Target, the transcriptional regulator MraZ from a Betaproteobacteria bacterium: MFEGAAALTLDDKGRLSMPARHRETLATQYEGRITLTRHPDRCLVIYPRPVWEAKRAELAQMPFEAREWVRIIVGSARSLELDSAGRVLVPAELRTVAGLERDVVLIGLENRLELWDAATRAEHEKAALEAGVPDAFKRFIF

Starting binder, an 85-residue minibinder: SIAYEQLRELRPEVERWVRRAQRERRRAGGGRLRRRVRRELEAERARLVYQGMRLLMDPDSSVPDPAEYLRRLREVFRLMRLANQ

Folding the sequences together gives this model.
């Protein structure tokens, strides 16, 4: 289970140092094996590989009208492994499509992580807070 | 979940658009939909596809019945295809 947000930096080669808590989970439960791909909201998603495999199967069942989005998401997927120092190289093409620069935010979302450009994430949060809590969301107990 | 609730609320709206498009096509003797109606239907299709992709990738991928969600989505697209013929 992945929880919490972390402000991080990519190094000059585009490597992300996975926070120790997440690194431990990935190493002990998933052999350090992950898949990165793009998200419709212009961030990257990091799945443990088995979680990605299940998600890919769900994506394959989407109607024909969604075929271009399925190609984008599945076709951008990259299978990677954490190195011995707990780092992963984010491929340059994925950094470009997500607009990643040096400053990034890694967000734990239970079964996956999201990797955002820090400025982009800040804009999304500001917009969401200004719009208020959606009615559907008010049905959940916080 | 939140995403499932949002999709459920969108389906009747799309069905109204589909029924409207079918009525207009019948009035025109089976001819082409008016450009504005076609553009609106295509925009709704694009929005539904986008929302469906978000539902599968976001935290609420625990949609209570993913198979039912996919069945509903396929039915909506089937109706949209019929209306756009």
């Amino acid at each position: 289970m992945f929880e919490g947000a972390a402000a991080l930096t990519l190094d000059d080669k585009g490597r992300l140092s996975m926070p120790a808590r997440h690194r431990e989970t990935l190493a002990t439960q998933y052999e350090g094996r992950i898949t990165l791909t793009r998200h419709p909201d212009r961030c990257l998603v990091i799945y443990p590989r088995p979680v990605w495999e299940a998600k890919r199967a769900e994506l394959a069942q989407m109607p024909f009208e969604a075929r271009e989005w399925v190609r984008i998401i599945v076709g951008s997927a990259r299978s990677l492994e954490l190195d011995s120092a707990g780092r992963v190289l984010v491929p340059a093409e994925l950094r470009t499509v997500a607009g990643l620069e040096r400053d990034v935010v890694l967000i734990g979302l239970e079964n996956r992580l999201e990797l955002w450009d820090a400025a982009t994430r800040a804009e999304h949060e500001k917009a969401a807070l200004e719009a208020g809590v959606p009615d559907a969301f008010k049905r959940f107990i916080f | 979940s939140i995403a499932y609730e949002q999709l459920r609320e969108l389906r009747p709206e799309v069905e109204r658009w589909v029924r409207r498009a079918q009525r207009e096509r019948r009035r025109a003797g089976g001819g082409r939909l008016r450009r504005r109606v076609r553009r609106e239907l295509e925009a709704e299709r694009a929005r539904l596809v986008y929302q469906g992709m978000r539902l599968l990738m976001d935290p609420d991928s625990s949609v209570p019945d993913p198979a039912e969600y996919l069945r509903r989505l396929r039915e909506v697209f089937r109706l949209m295809r019929l209306a756009n013929q």

The site on the target includes a helical stretch from V51 to I73, neighbouring strands and loops around P40, Y47 and R112, and the C-terminal residues from D135 onward. Every structure and effect described here is computed, and none rests on a binding measurement. Each variant mutates the best design so far, beginning with the starting binder, which the model cannot place on the target with confidence.

## Variant 1

Problem. M57E puts a negative charge in binder helix 2, where the methionine has no established contacts yet. What follows?

Solution. The variant ranks lower and is dropped. It still lacks a reliable pose, so contacts cannot explain the difference.

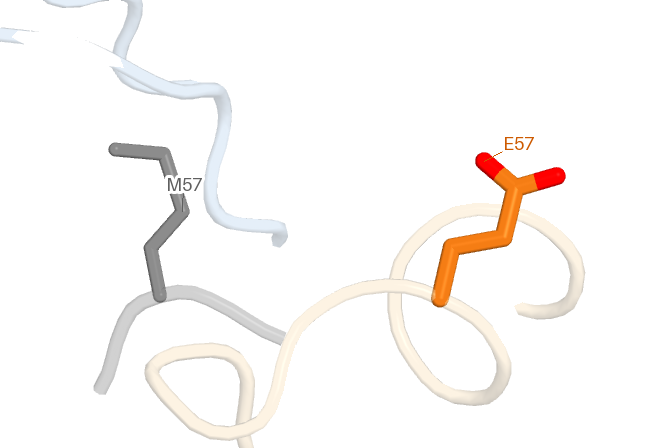
Close-up of M57E, with no target residue near enough to draw; close-ups show old side chains in gray, new ones in orange and target residues in blue. Each close-up shows one of several predicted models, with close polar atoms joined by dashes; the text follows the consensus of the predictions, so the two can differ.

## Variant 2

Problem. L70V/N84D shortens a hydrophobic side chain and adds an acid, both in helix 3. Neither original residue has a known partner. How does the pair fare?

Solution. It comes out far ahead in the prediction, and both mutations are kept. The binder now docks confidently, with V70 against target Q61 and M62, while D84 makes no lasting contact. V70 may fit that surface well, but the two effects cannot be separated.

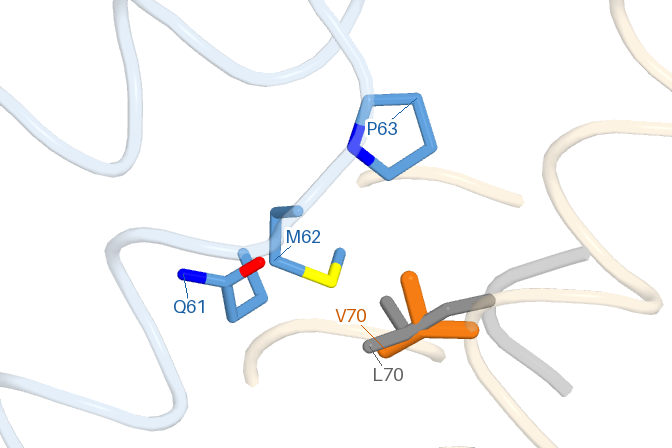
L70V beside target Q61, M62 and P63.

## Variant 3

Problem. Binder M53 rests on target L59, M62, W69 and V70, binder R54 forms a salt bridge with target D41, and the binder's own V70 meets target Q61 and M62. What does M53R/R54M/V70T do?

Solution. The variant is far less likely to bind, by the model, and has no dependable pose. A charge in a hydrophobic patch, a lost salt bridge and a more polar position 70 could each contribute.

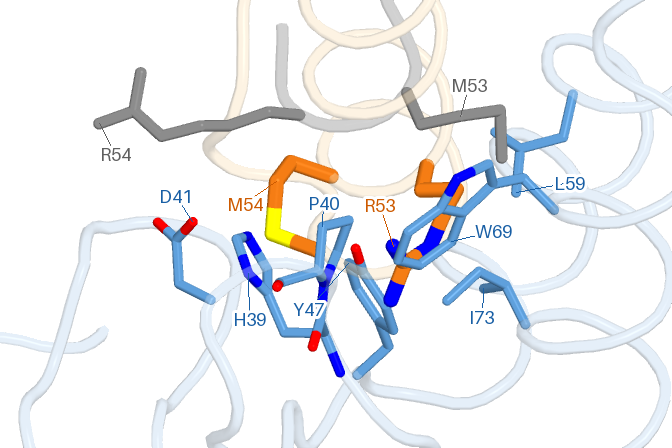
M53R/R54M near target P40, D41, L59 and W69.

## Variant 4

Problem. In helix 3, R74 hydrogen-bonds to the backbone of target Q61 and lies against target P63. What is the effect of R74L?

Solution. It is predicted to be very harmful, leaving the docking uncertain. Leucine's side chain cannot form hydrogen bonds, which suggests that this position needs a polar contact as well as packing.

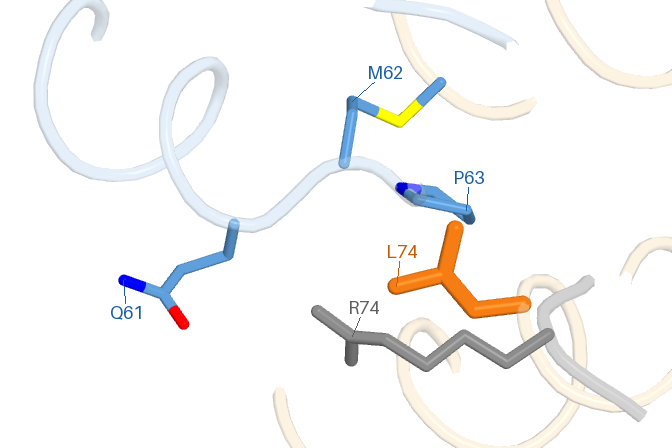
R74L with target Q61, M62 and P63.

## Variant 5

Problem. Binder Q51 touches target F142, R54 pairs with target D41, and F77 lies on target P63 and E65. Where does Q51V/R54Q/F77M rank?

Solution. It ranks far lower, without a convincing pose. As in variant 3, the positive charge facing target D41 is gone, though the lost aromatic ring or the valine could also be responsible.

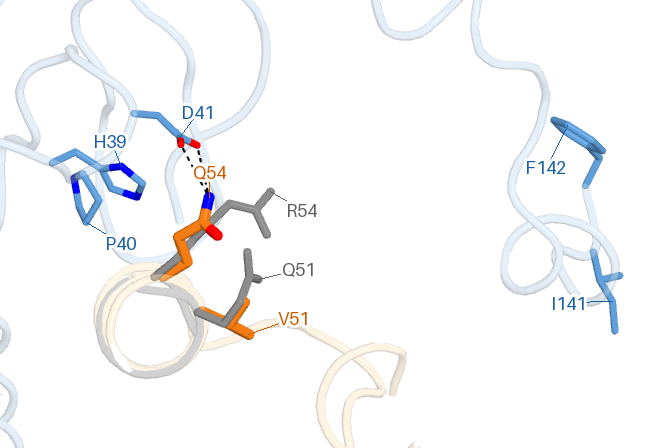
Q51V/R54Q near target P40, D41 and F142.

## Variant 6

Problem. Binder M57 sits among target H39, P40 and I73, and its backbone hydrogen-bonds to target Y47. Binder F77 covers target P63 and E65. What comes of M57F/F77Y?

Solution. The variant is expected to be a much weaker binder, and the model no longer settles on a pose. A rigid ring may not fit where flexible methionine does, or tyrosine's hydroxyl may be poorly accommodated.

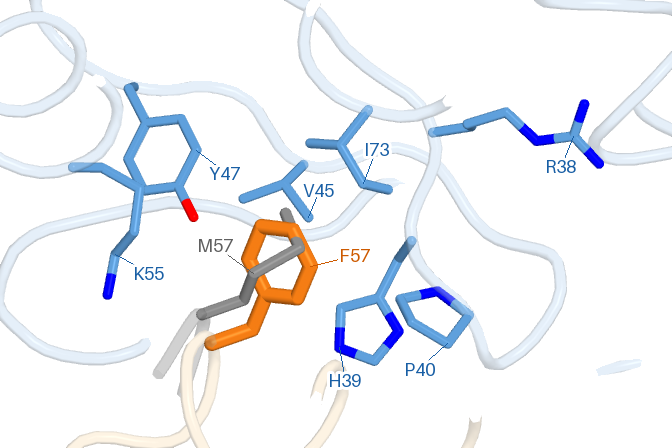
M57F among target H39, P40, Y47 and I73.

## Variant 7

Problem. Binder Y50 contacts target P40 and W69 and hydrogen-bonds to target D41. Binder M57 lies by target H39, P40 and I73, and L73 meets target M62 and P63. How does Y50L/M57K/L73N compare?

Solution. It falls far behind in the prediction and cannot be placed reliably. Possible causes are the missing hydroxyl at position 50 and the polar groups introduced at two hydrophobic contacts.

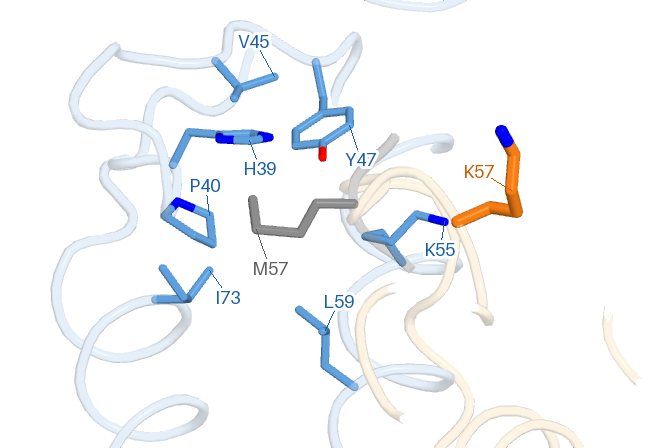
M57K near target H39, P40, Y47 and I73.

## Variant 8

Problem. Q6 in helix 1 touches target F142, and L73 in helix 3 touches target M62 and P63. What happens with the two new rings of Q6F/L73F?

Solution. The variant ranks lower. F6 reaches target P134 and A136, while F73 retains only target M62. Helix 1 gains contacts, including a salt bridge from E5 to target R139, but binder V49 loses target A66 and W69, and M53 loses target L59. The gains at the edge apparently do not repay the lost central packing.

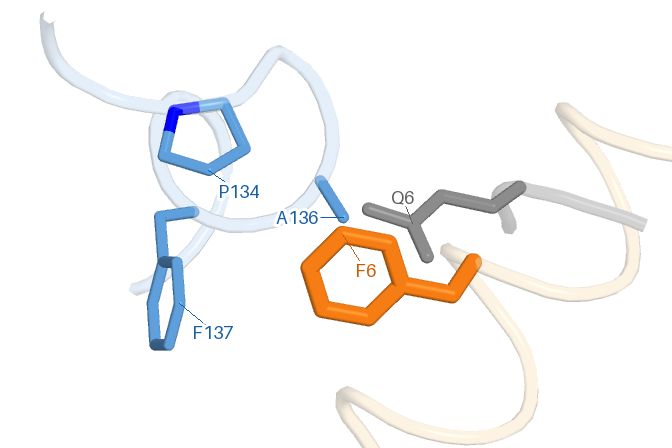
Q6F beside target P134, A136 and F137.

## Variant 9

Problem. Binder Q6 contacts target F142. In helix 2, L56 nestles against target L59 and M62, with a backbone hydrogen bond to target K55. What does Q6M/L56Q do?

Solution. The pair is predicted to be very harmful, and no clear pose remains. An amide probably suits those hydrophobic neighbours poorly, although M6 may share the blame.

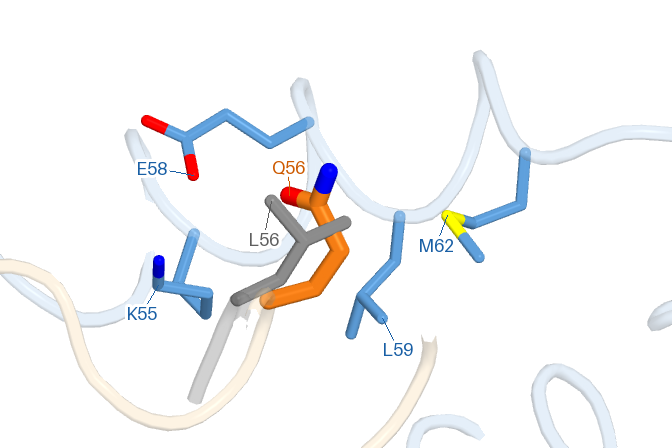
L56Q with target K55, E58, L59 and M62.

## Variant 10

Problem. F77N swaps the ring lying on target P63 and E65 for a small amide. What is the result?

Solution. By the model, this variant is much less likely to bind, and its placement is uncertain. The mutation stands alone, so position 77 clearly matters to the prediction, probably because a broad ring stacks well on proline.

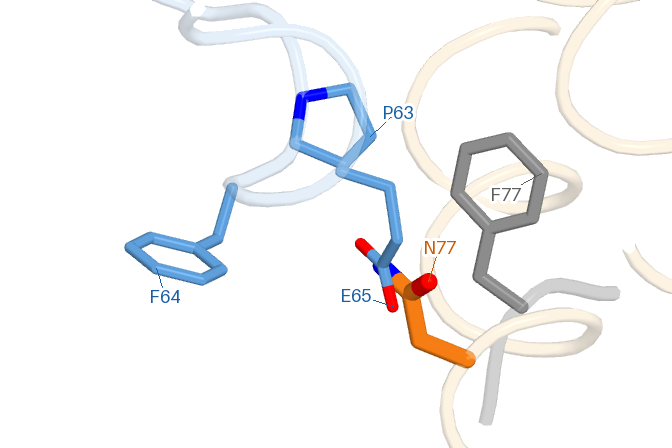
F77N near target P63, F64 and E65.

## Variant 11

Problem. G52 in helix 2 only grazes target M62. How does G52E fare?

Solution. It ranks far lower and loses the defined pose. Glycine may leave room for the helix to approach the target, whereas glutamate would crowd a charge against methionine.

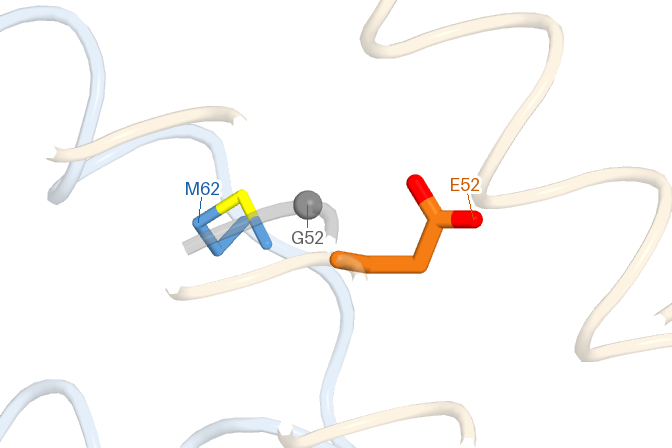
G52E beside target M62.

## Variant 12

Problem. D60, in the loop after helix 2, has no consistent target partner. What does D60P change?

Solution. The variant comes out far ahead in the prediction and becomes the best design so far. P60 has no consistent partner either, but the binder shifts. M57 gains target K55 and L59, and binder V70 gains target E58, while R45 and V49 leave target E65, and V49 also leaves target A66. The benefit is probably indirect, from a stiffer loop or the removal of a charge.

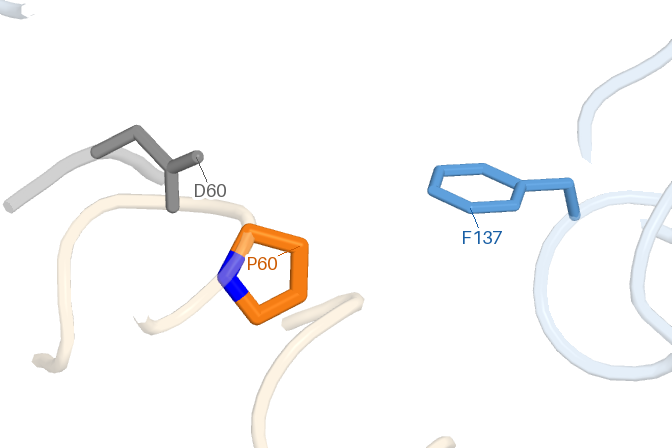
D60P with target F137.

## Variant 13

Problem. Binder Y50 lies on target P40 and hydrogen-bonds to target D41. Binder R74 bonds to the backbone of target Q61 and contacts target Q61, M62 and P63. Where does Y50H/R74P land?

Solution. It comes out behind in the prediction. H50 keeps both partners, adding a bond to the backbone of target P40 and contact with target W69. P74 touches only target M62 and P63. Proline is the likelier culprit, since it gives up the hydrogen bond and can distort a helix.

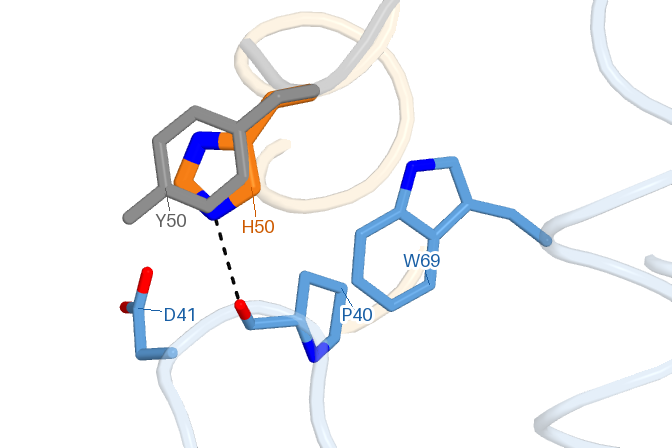
Y50H with target P40, D41 and W69.

## Variant 14

Problem. Among the binder's loop residues, R34 has no regular target contact and P59 just brushes target R112. Binder V70 rests on target E58 and Q61. What does R34P/P59A/V70F do?

Solution. The variant ranks higher, and all three mutations carry forward. The backbone of A59 hydrogen-bonds to target K55 and N111, F70 lies on target E58, and P34 stays uninvolved. Binder M57 loses target K55 but bonds to target Y47, while D58 and S61 gain contacts with target R112 and E110, respectively. Replacing proline frees a backbone NH and may let the loop settle, though no mutation is isolated here.

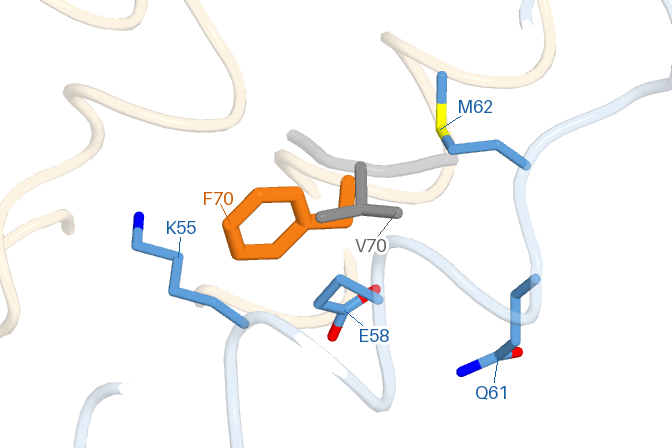
V70F near target K55, E58, Q61 and M62.

## Variant 15

Problem. Binder A59 bonds through its backbone to target K55 and N111. Binder R74 now forms a salt bridge with target E58 and touches target Q61 and P63. How does A59V/R74Q compare?

Solution. It ranks about level and is not kept. V59 holds only the bond to target N111, while Q74 bonds to the backbone of target Q61 and stays on target P63. Unlike leucine and proline, glutamine preserves a polar contact, which may be why it is tolerated.

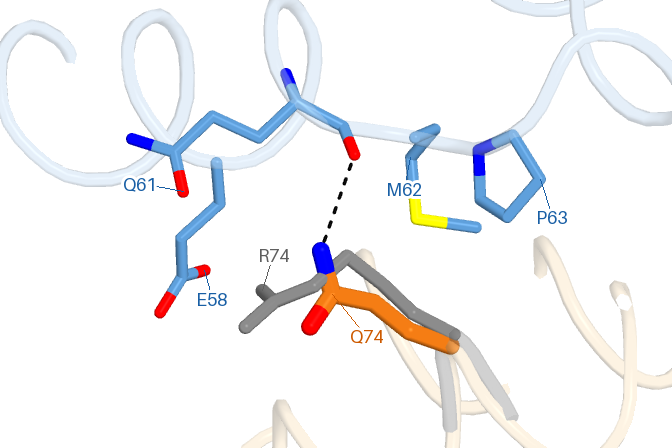
R74Q with target E58, Q61, M62 and P63.

## Variant 16

Problem. In helix 1, R8 sits near the like charge of target R139. Binder E9 likewise sits near target D135, but also touches it and bonds to the backbone of target A136. What is the effect of R8K/E9N?

Solution. The pair is predicted to be harmless, but brings no gain and is set aside. Neither new residue keeps a regular contact. Relief from repulsion may offset the lost interactions, or this edge may simply contribute little.

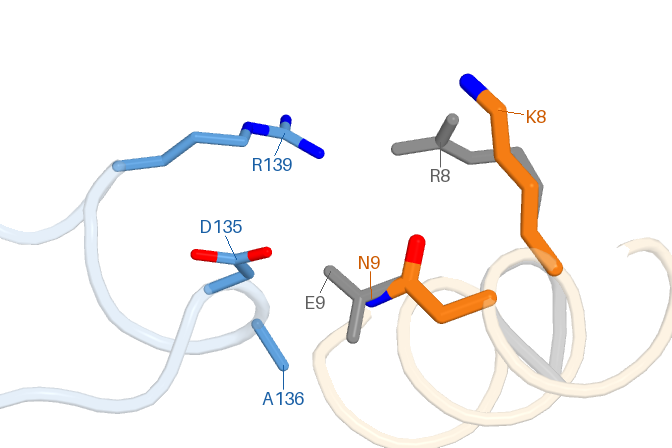
R8K/E9N near target D135, A136 and R139.

## Variant 17

Problem. Binder L56 contacts target E58, L59 and M62. Binder D58 forms a salt bridge with target R112 and a hydrogen bond with target H39, though it lies near acidic target D41 and E114. Binder F77 spans target M62, P63, E65 and A66. What comes of L56E/D58L/F77L?

Solution. The variant is expected to be a far weaker binder, with no trustworthy pose. It puts charge into a hydrophobic contact, removes a salt bridge and gives up a ring, and any of these might suffice.

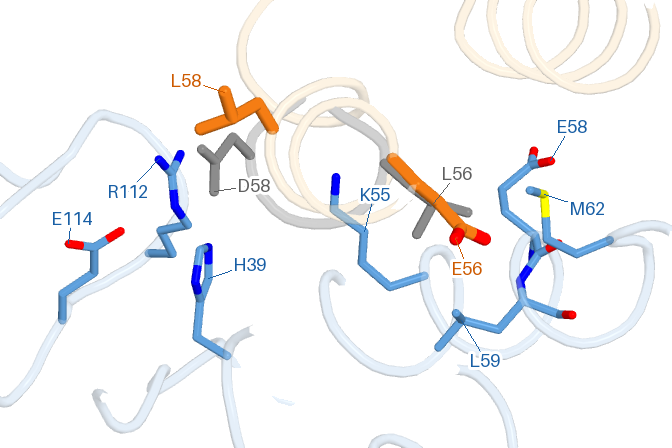
L56E/D58L near target H39, L59, M62 and R112.

## Variant 18

Problem. R81 in helix 3 lies against target E65 and forms a salt bridge with it. What does R81K do?

Solution. The ranking is essentially unchanged, and arginine stays. K81 still touches target E65 but lacks the salt bridge, suggesting that this bridge adds little.

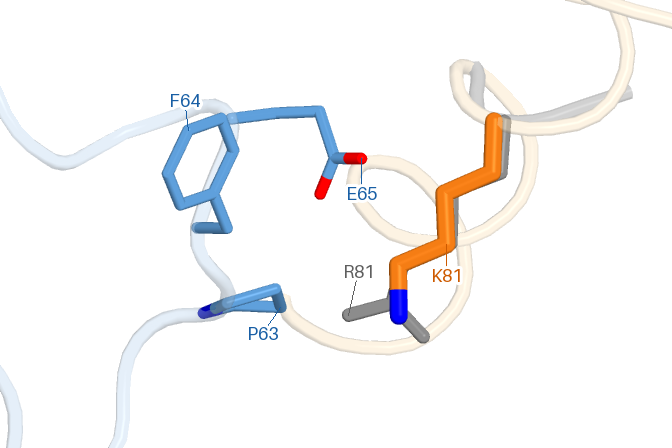
R81K beside target P63, F64 and E65.

## What the target wants

The best design overall is variant 14, which carries R34P/P59A/D60P/L70F/N84D relative to the start. It ranks far above the starting binder and has a confidently predicted interface.

Final binder: SIAYEQLRELRPEVERWVRRAQRERRRAGGGRLPRRVRRELEAERARLVYQGMRLLMDAPSSVPDPAEYFRRLREVFRLMRLADQ

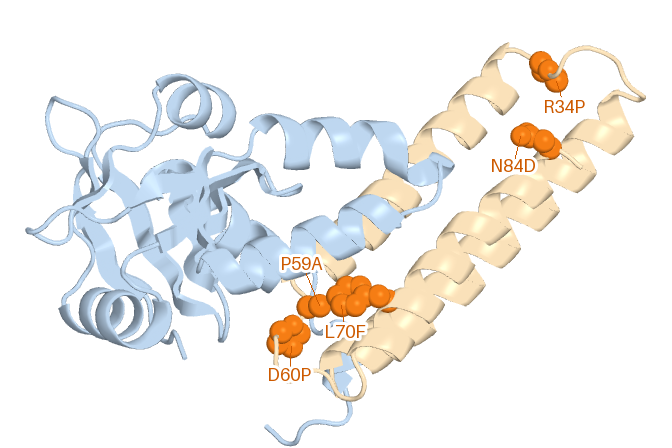
The final complex, with the target in pale blue, the binder in pale orange and side chains that differ from the start as orange spheres.

The predictions favor hydrophobic M53, L56 and M57 in binder helix 2, covering target L59, M62, W69 and I73. Beside them they favor polar partners: Y50 and R54 for target D41, and D58 for target H39 and R112. Most of this evidence comes from combined mutations, so individual contributions remain uncertain.

Single mutations give firmer support for glycine at binder position 52, proline at 60, phenylalanine at 77 over target P63, and a hydrogen-bonding side chain at 74 near target E58 and Q61. The favored loop also has a non-proline residue at 59, with its backbone bonded to target N111. Valine and phenylalanine both appear at binder position 70 in improved designs, and positions 8, 9 and 81 seem forgiving.

The predictions disfavor charged or polar groups in the hydrophobic centre, glutamate at binder position 52, leucine at 74 and a small polar residue at 77. They also argue against trading central packing for extra contacts with the target's C-terminal end.